Fitting an antibody Fv to a ferredoxin

A loop tyrosine is the landmark of this site on ferredoxin from Actinomycetes, with neighbouring loops and helices completing the surface. The binder is an antibody Fv.

Target sequence: MTSVTVDPGRCTAYGICVGIHPDVFSIPAGSPVAVVTRDVLTDDDLEDVQEAIRACPAQALTLVED

Starting design: VH: EVQLVQSGAEVKKPGESLKISCKGSGYTYKYLLIGWVRQMPGKGLEWMGIINLMSGYARYSPSFQGQVTISADKSITTAYLQWSSLKASDTAMYYCARFEYEGRTIVPGLWGQGTLVTVSS VL: DIVMTQTPLSSPVTLGQPASISCRSSQSIVTGNGDNMLSWLQQRPGQPPRLLIYEASNRFSGVPDRFSGSGAGTDFTLKISRVEAEDVGVYYCMQDRYGPPTFGGGTKVEIK

Modelled complex:
């Protein structure tokens, strides 16, 4: 099972990740950071999530394997 | 060659709608961000919101949430700032800025020329 | 909300002399990576803003080396080593550690 996490100590909330994969990442109103809205990533999610990880200017995103 | 070109100055009355534009040129990335900044007469700069040009996902500064709409048309590399009902207090200069990667960081490195909006009775 | 406070509000300077502008944030704007998320922008009279410095101390492309930035955490300084006539304008600090970005109130630099 693959998931992704956001490090709140690094995230600057520009929303690049949300722009790449809005079904996985969100920035709710009043949130200082991005949050993950899909607990388990599908195979179809992975290409864009890996792109979001590479594009994040704060390097706040990490893939997690169980 | 990359530049941002904003639509021309507007003179409007309270209650009217308005949509101003910011057109980019050059190469477009999947995560290109355009921000809008307000400068009221004689005042400083205020971020209004930021949009991903390709996805259309926009985020607003709290004081502007619900006050304006930020949108994009990726087919012509254009971002928009829109009011449904203008107020006299919307009189200001409006700038757009493009966030660019400088190494791995992201910075507002490119600015439009500004659009003056005047709202008066 | 992160409040950015600039001092002085106005800085009249003799041509060729140095200028120093301070910016203070209401809380630390350092990321977990150790990056100070502070930018300096210049706005000449009648012109759009222009980026000078990013991440506290890095000059943006095309910015003369008489502009330098320093500081960390909550306290930041922009210095102009030898003020030229073209440096007249308003200077803004900006944080982007916590979205949305916020500006300082501006410091006007003028030749006396």
């Amino acid at each position: 099972m693959t998931s992704v996490t956001v490090d709140p100590g690094r995230c600057t909330a520009y929303g690049i990740c949300v722009g790449i994969h809005p079904d996985v990442f969100s920035i709710p109103a009043g949130s200082p950071v991005a949050v993950v809205t899909r607990d388990v990533l599908t195979d179809d999610d992975l290409e864009d999530v890996q792109e979001a990880i590479r594009a994040c200017p704060a390097q706040a995103l990490t893939l997690v394997e169980d | 060659e990359v530049q941002l070109v904003q639509s021309g100055a507007e003179v409007k009355k309270p209650g009217e709608s308005l949509k101003i534009s910011c057109k980019g040129s050059g190469y477009t990335y999947k995560y290109l961000l355009i921000g809008w900044v307000r400068q009221m007469p004689g005042k400083g700069l205020e971020w209004m919101g930021i949009i991903n040009l390709m996805s259309g996902y926009a985020r607003y500064s709290p004081s502007f949430q619900g006050q304006v709409t930020i949108s994009a048309d990726k087919s012509i590399t254009t971002a928009y700032l829109q009011w449904s009902s203008l107020k006299a207090s919307d009189t200001a200069m409006y700038y757009c800025a493009r966030f660019e990667y400088e190494g791995r960081t992201i910075v507002p490195g490119l600015w439009g020329q500004g659009t003056l909006v005047t709202v008066s009775s | 909300d992160i409040v950015m406070t600039q001092t002085p509000l106005s800085s009249p300077v003799t041509l060729g002399q140095p200028a120093s502008i301070s910016c203070r944030s209401s809380q630390s704007i350092v990321t977990g990576n150790g990056d100070n998320m502070l930018s300096w922008l210049q706005q000449r009279p009648g012109q759009p803003p222009r980026l000078l410095i990013y991440e506290a101390s890095n000059r943006f492309s095309g910015v003369p080396d008489r502009f330098s930035g320093s500081g960390a955490g909550t306290d930041f300084t922009l210095k102009i080593s030898r003020v030229e006539a073209e440096d007249v304008g308003v200077y803004y600090c900006m944080q982007d550690r916590y979205g949305p970005p916020t500006f300082g109130g501006g410091t006007k630099v003028e030749i006396k």

All structures here are modelled, and every verdict on binding is computed from them rather than measured. Numbering runs sequentially along each chain.

At the start, target Tyr14 meets heavy-chain Leu33, Ile50, Phe99 and Ile106, plus light-chain Asp96. Each mutant is built on and compared with the working design, the best so far, which changes only when a mutant outranks it.

Problem: What does heavy-chain Y101H do in CDR-H3?

Solution: Predicted affinity is lower. The tyrosine hydrogen-bonds to the backbone of target Ala55. Histidine has no reliable placement and may be too short to reach.

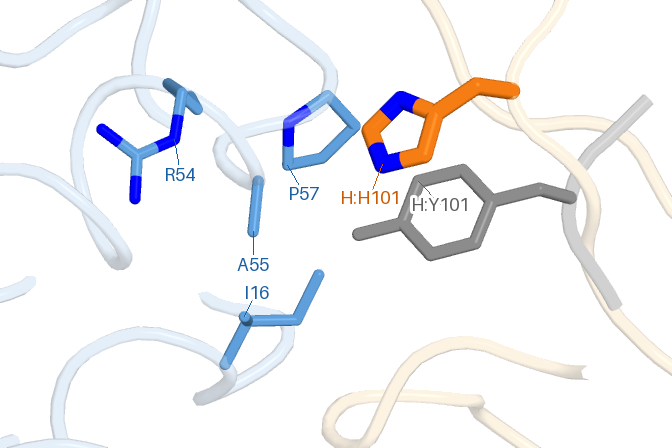
Heavy-chain Y101H, with the old side chain gray, the new one orange, and target Ile16, Arg54, Ala55 and Pro57 blue. In every panel, a dashed line is a polar contact in that particular model; the text follows the consensus of the predictions, so the two can differ.

Problem: How does heavy-chain I106V fare with light-chain G32Y/N33Y/P101Y?

Solution: Predicted affinity is higher, and this becomes the working design. Light-chain Tyr32 keeps the backbone bond to target Gly9 and adds packing against Gly9 and Arg10. Light-chain Tyr33 still holds target Arg10 but loses the bond to Ala58. Where proline only grazes target Tyr14, light-chain Tyr101 rests against it and hydrogen-bonds to the backbone from Thr12 to Tyr14.

Heavy-chain Val106 keeps target Tyr14 while giving up Ile16 and Pro57, and light-chain Tyr98 gains target Pro32 and Val33. Fuller coverage of the loops probably helps, though no single mutation can take the credit.

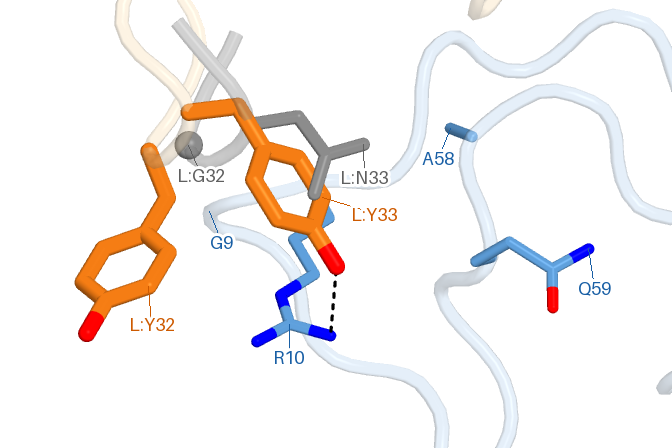
Light-chain G32Y/N33Y beside target Gly9, Arg10 and Ala58.

Problem: What follows from heavy-chain S55L in CDR-H2?

Solution: Predicted affinity is much lower. Serine sits against target Gly19, where the helix allows a close approach. Leucine cannot be placed with confidence and probably needs more room.

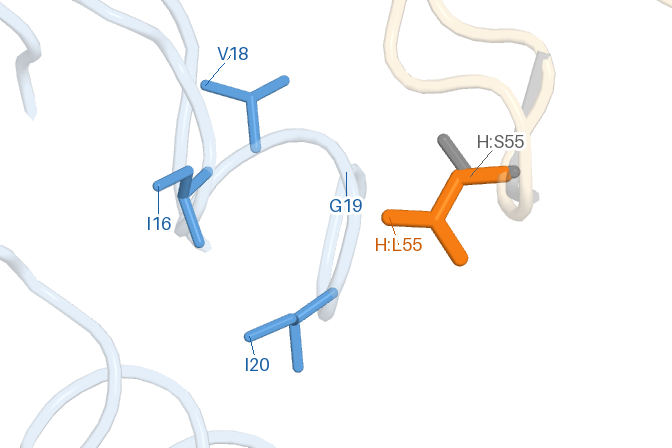
Heavy-chain S55L, overlaid on the earlier pose, near target Gly19.

Problem: How does light-chain D96Y perform in CDR-L3?

Solution: It gives far lower predicted affinity. Aspartate both touches and hydrogen-bonds to target Tyr14. The mutant's geometry is uncertain, but a bulky ring plausibly disrupts this compact polar pairing.

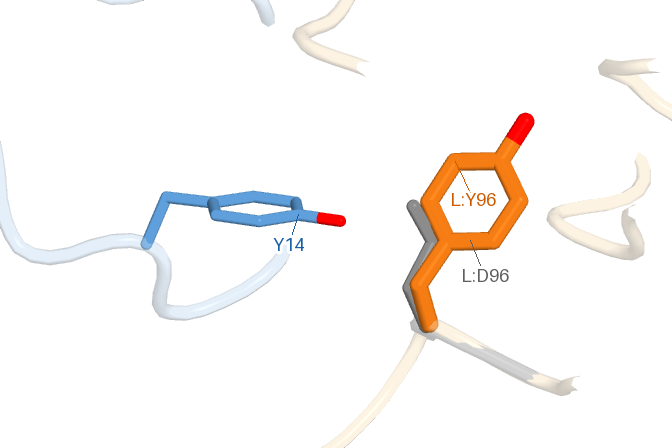
Light-chain D96Y on the earlier pose, beside target Tyr14.

Problem: What if heavy-chain V106I restores the starting isoleucine?

Solution: Predicted affinity drops sharply. Valine lies against target Tyr14, while isoleucine now has no dependable position. Since isoleucine fits the starting design, the light-chain tyrosines may leave less room for its extra carbon.

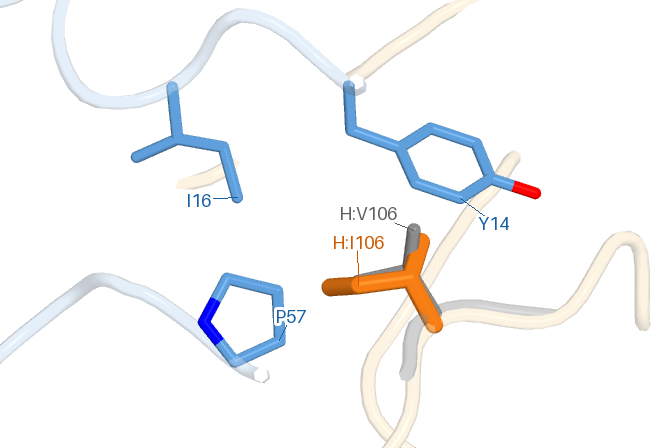
Heavy-chain V106I on the earlier pose, with target Tyr14, Ile16 and Pro57.

Problem: What is the effect of light-chain R97G in CDR-L3?

Solution: Predicted affinity is far lower. Arginine hydrogen-bonds to the backbone of target Pro8, Gly9 and Cys11. The mutant's structure is unsettled, but glycine has no side chain to supply those bonds, a likely cause.

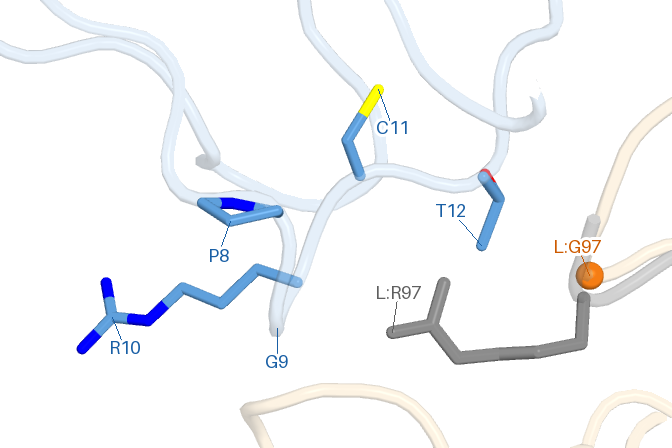
Light-chain R97G on the earlier pose, along target Pro8 to Thr12.

Problem: What comes of heavy-chain Y101R/V106I with light-chain Y32G/R97Y?

Solution: The result is much lower predicted affinity, with no trustworthy arrangement. The replaced heavy-chain residues cover target Tyr14, Ile16, Ala55 and Pro57, and the light-chain pair holds target Pro8 to Cys11. V106I is costly alone, but its share here is unknown.

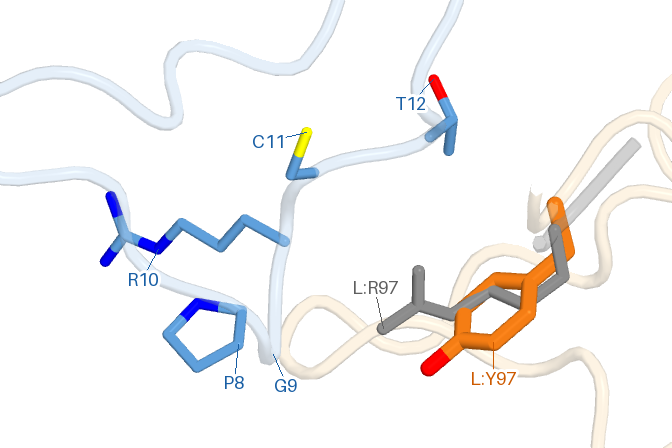
Light-chain R97Y on the earlier pose, along target Pro8 to Thr12.

Problem: Where does heavy-chain R104L, in CDR-H3, rank?

Solution: Its predicted affinity is far lower. Arginine only brushes target Pro57 and Ala58, and leucine's position is unclear, so contacts do not explain this. Losing positive charge near an acidic target might matter.

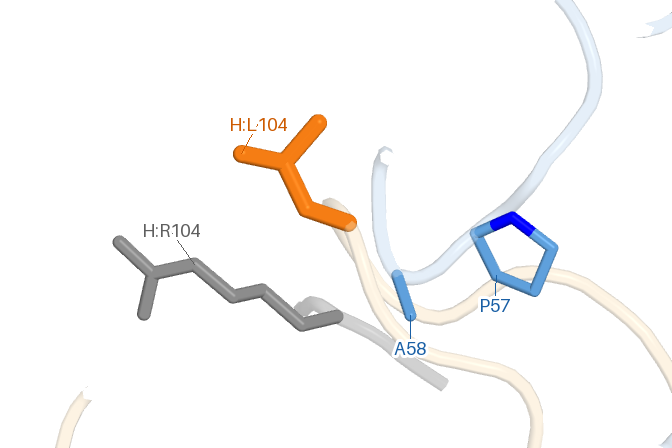
Heavy-chain R104L on the earlier pose, near target Pro57 and Ala58.

Problem: What happens with light-chain Y32G/M37K/R97Y/Y101P?

Solution: Predicted affinity falls steeply. The outgoing residues line the target loop from Pro8 to Tyr14, with light-chain Met37 against target Thr12. No convincing fit emerges, probably because so much of that loop's support changes together.

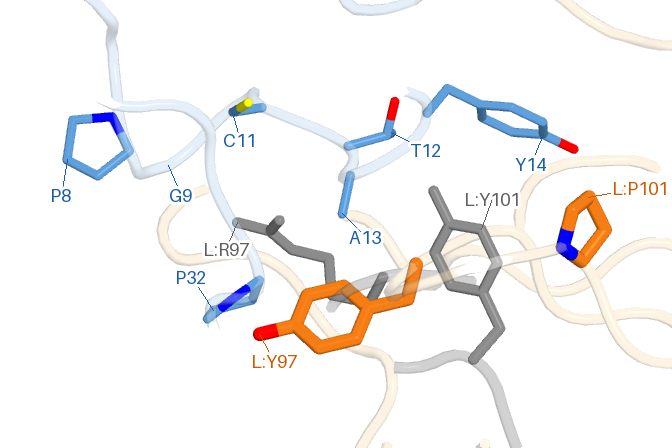
Light-chain R97Y/Y101P with target Gly9, Cys11, Thr12 and Tyr14.

Problem: How does heavy-chain Y31K do in CDR-H1?

Solution: Predicted affinity is much lower. Tyrosine spans target Ile16, Ile20, Glu51 and Ala55, and hydrogen-bonds to Glu51. Lysine could in principle pair with that glutamate, but it finds no clear position and probably cannot replace the ring's broad packing.

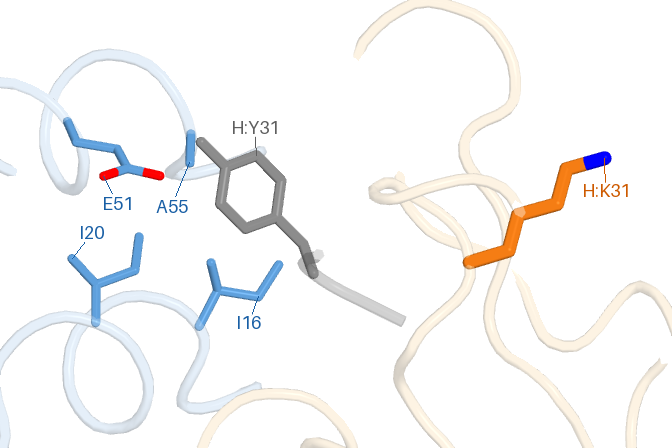
Heavy-chain Y31K on the earlier pose, facing target Ile16, Ile20, Glu51 and Ala55.

Problem: What does heavy-chain N52L do in CDR-H2?

Solution: Predicted affinity is much higher, and the mutation joins the working design. Asparagine hardly reaches target Gly19, whereas leucine nestles against Ile16 and Gly19. A nonpolar side chain likely suits this greasy helix face. Elsewhere, heavy-chain Tyr57 gains target Gly15, while heavy-chain Tyr101 loses target Ile16 and light-chain Gly99 loses a backbone bond to target Pro32.

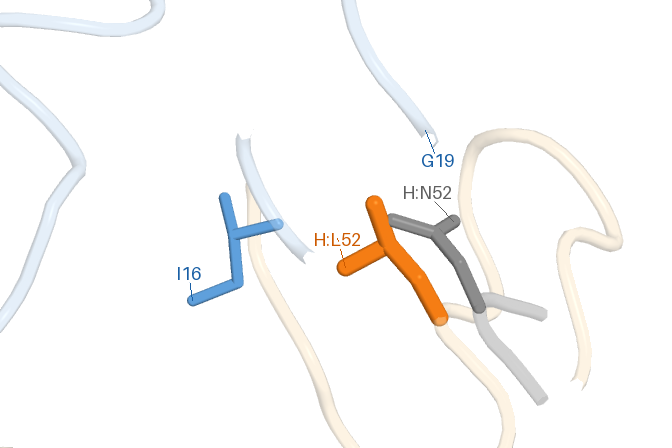
Heavy-chain N52L beside target Ile16 and Gly19.

Problem: How does heavy-chain L33F/L52H/M54N/F99L compare?

Solution: Predicted affinity is far lower, and the fit is uncertain. Heavy-chain Leu33, Leu52 and Phe99 together cover target Tyr14, Ile16 and Gly19, while heavy-chain Met54 skims target Glu51. Reshaping this nonpolar surface and adding polarity probably spoils the match.

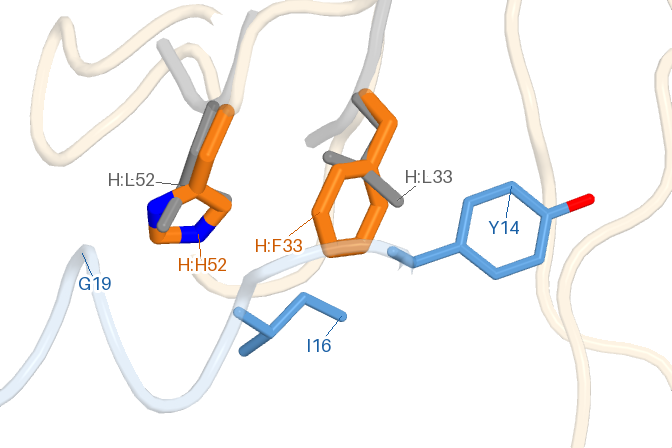
Heavy-chain L33F/L52H on the earlier pose, with target Tyr14, Ile16 and Gly19.

Problem: What follows from light-chain Y98R in CDR-L3?

Solution: Lower predicted affinity results. Tyrosine lies across target Pro32 and Val33, but arginine keeps only Pro32, and light-chain Arg97 loses its bond to target Pro8. A ring seems better shaped for this nonpolar patch.

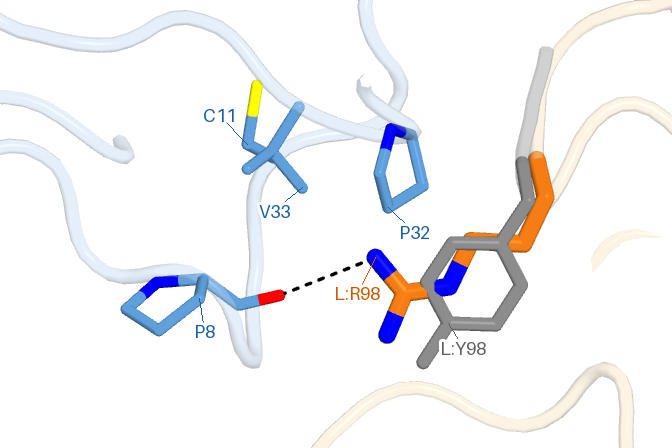
Light-chain Y98R near target Pro8, Pro32 and Val33.

Problem: What about light-chain Y101R, in the same loop?

Solution: Predicted affinity is higher, so the working design takes this mutation. Arginine retains the packing against target Tyr14 and the bonds to the Thr12 and Ala13 backbone, though not the bond to Tyr14. Heavy-chain Arg59 loses its bond to target Ala13, and light-chain Met37 eases off target Thr12. These losses do not explain the gain, which might reflect attraction to the target's net negative charge.

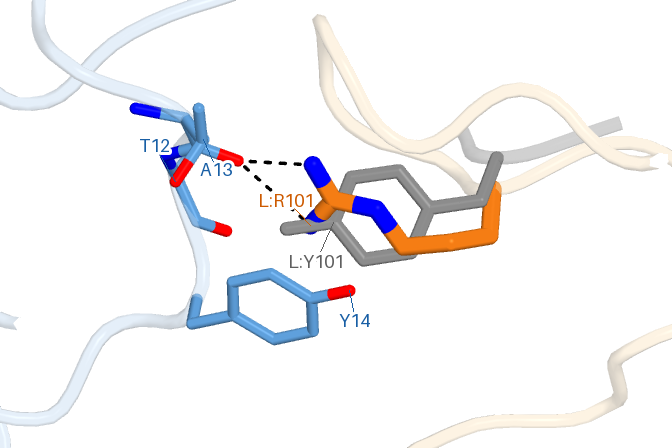
Light-chain Y101R beside target Thr12, Ala13 and Tyr14.

Problem: How does light-chain R97T fare?

Solution: Predicted affinity is much lower. Threonine has no assured placement and, although polar, is probably too short to reproduce arginine's bonds to the backbone of target Pro8, Gly9 and Cys11.

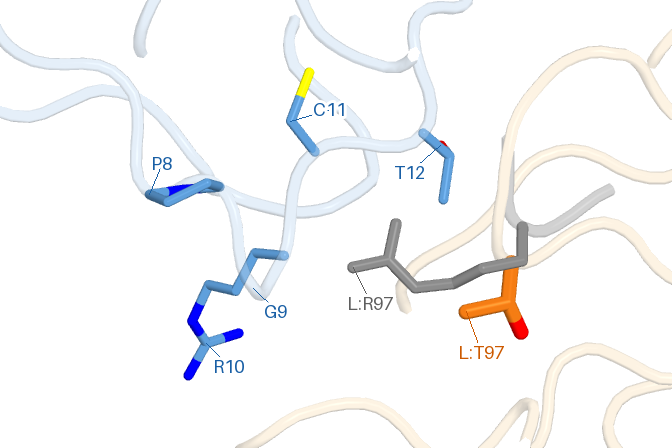
Light-chain R97T along target Pro8 to Thr12.

Problem: What does heavy-chain Y57N/V106L do alongside light-chain Y32N/Y98I?

Solution: It lowers predicted affinity greatly, leaving the new contacts unresolved. Heavy-chain Tyr57 covers target Gly15, Val18 and Gly19, and the light-chain tyrosines cover target Gly9, Arg10, Pro32 and Val33. Removing these rings may hurt, as may enlarging the valine beside target Tyr14 and Pro57.

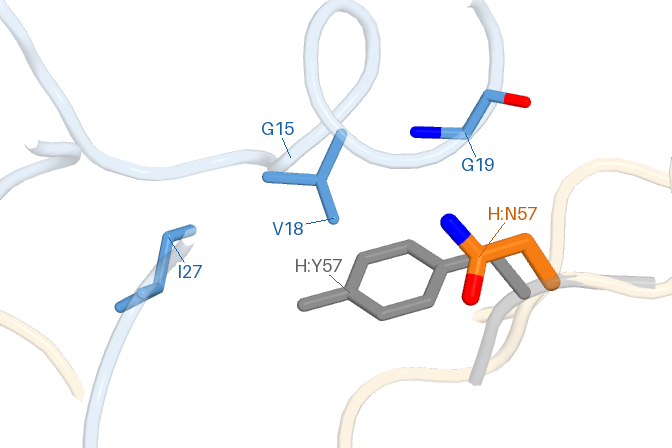
Heavy-chain Y57N on the earlier pose, near target Gly15, Val18 and Gly19.

Problem: What is the effect of light-chain M37P in CDR-L1?

Solution: Predicted affinity is far lower. Methionine now only grazes target Thr12, and proline makes no lasting contact, a difference too small to explain the result. Proline may instead distort the antibody loop's backbone.

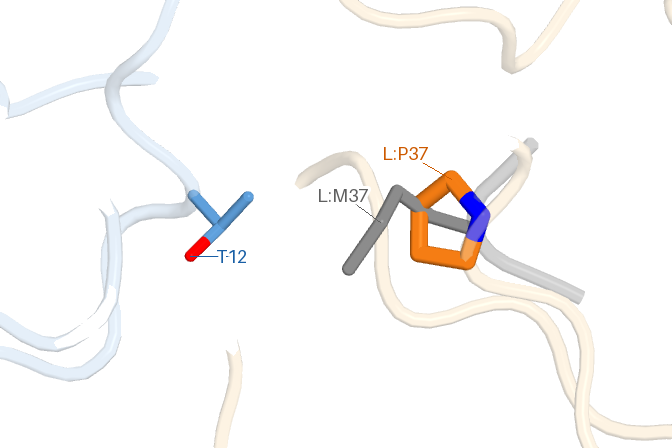
Light-chain M37P near target Thr12.

Problem: How does heavy-chain Y101F perform with light-chain I29V/R97Y/R101I?

Solution: Predicted affinity is much lower, with no reliable model of the interface. Light-chain Ile29 has no stable target contact, but the other mutations remove groups that hydrogen-bond to the target backbone at Ala55 and between Pro8 and Ala13. Their combined loss is a plausible cause.

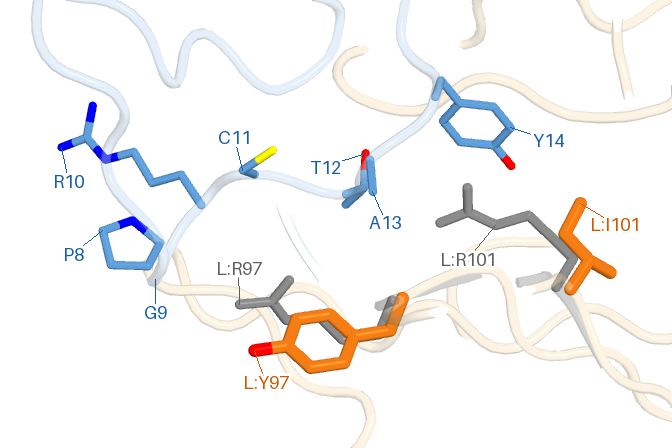
Light-chain R97Y/R101I on the earlier pose, along target Pro8 to Tyr14.

The best design in the series carries heavy-chain N52L/I106V and light-chain G32Y/N33Y/P101R. Its predicted affinity is much higher than the start's, and its interface is modelled with confidence.

Final design: VH: EVQLVQSGAEVKKPGESLKISCKGSGYTYKYLLIGWVRQMPGKGLEWMGIILLMSGYARYSPSFQGQVTISADKSITTAYLQWSSLKASDTAMYYCARFEYEGRTVVPGLWGQGTLVTVSS VL: DIVMTQTPLSSPVTLGQPASISCRSSQSIVTYYGDNMLSWLQQRPGQPPRLLIYEASNRFSGVPDRFSGSGAGTDFTLKISRVEAEDVGVYYCMQDRYGPRTFGGGTKVEIK

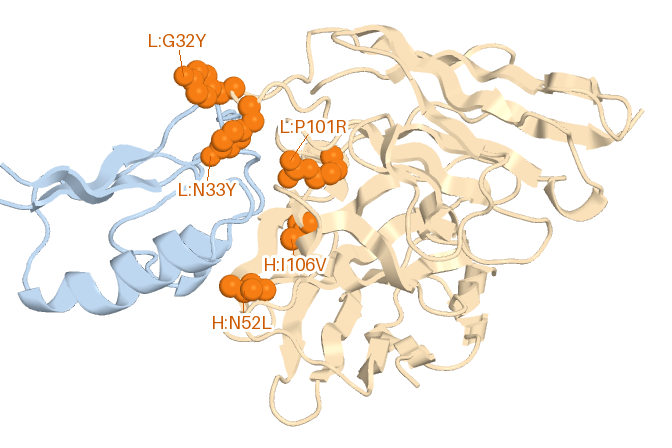
The final complex, with the target pale blue, the binder pale orange and side chains that differ from the start as orange spheres.

The predictions favor enclosing target Tyr14 with nonpolar heavy-chain Leu33, Ile50, Phe99 and a compact Val106, with light-chain Asp96 as a polar partner. Along the backbone of the target's Pro8 to Ala13 loop, they favor long hydrogen-bond donors, light-chain Arg97 and Arg101. The target helix around Ile16 and Gly19 is best matched by nonpolar Leu52 and small Ser55 on the heavy chain. Tyrosines supply broad packing at heavy-chain positions 31, 57 and 101 and light-chain positions 32, 33 and 98.

The predictions argue against extra bulk at heavy-chain 55 and 106 or light-chain 96, against trading the rings at heavy-chain 31 or light-chain 98 for charged side chains, and against shortening light-chain Arg97. Even lightly touching positions deserve care, since leucine at heavy-chain 104 and proline at light-chain 37 each give far lower predicted affinity.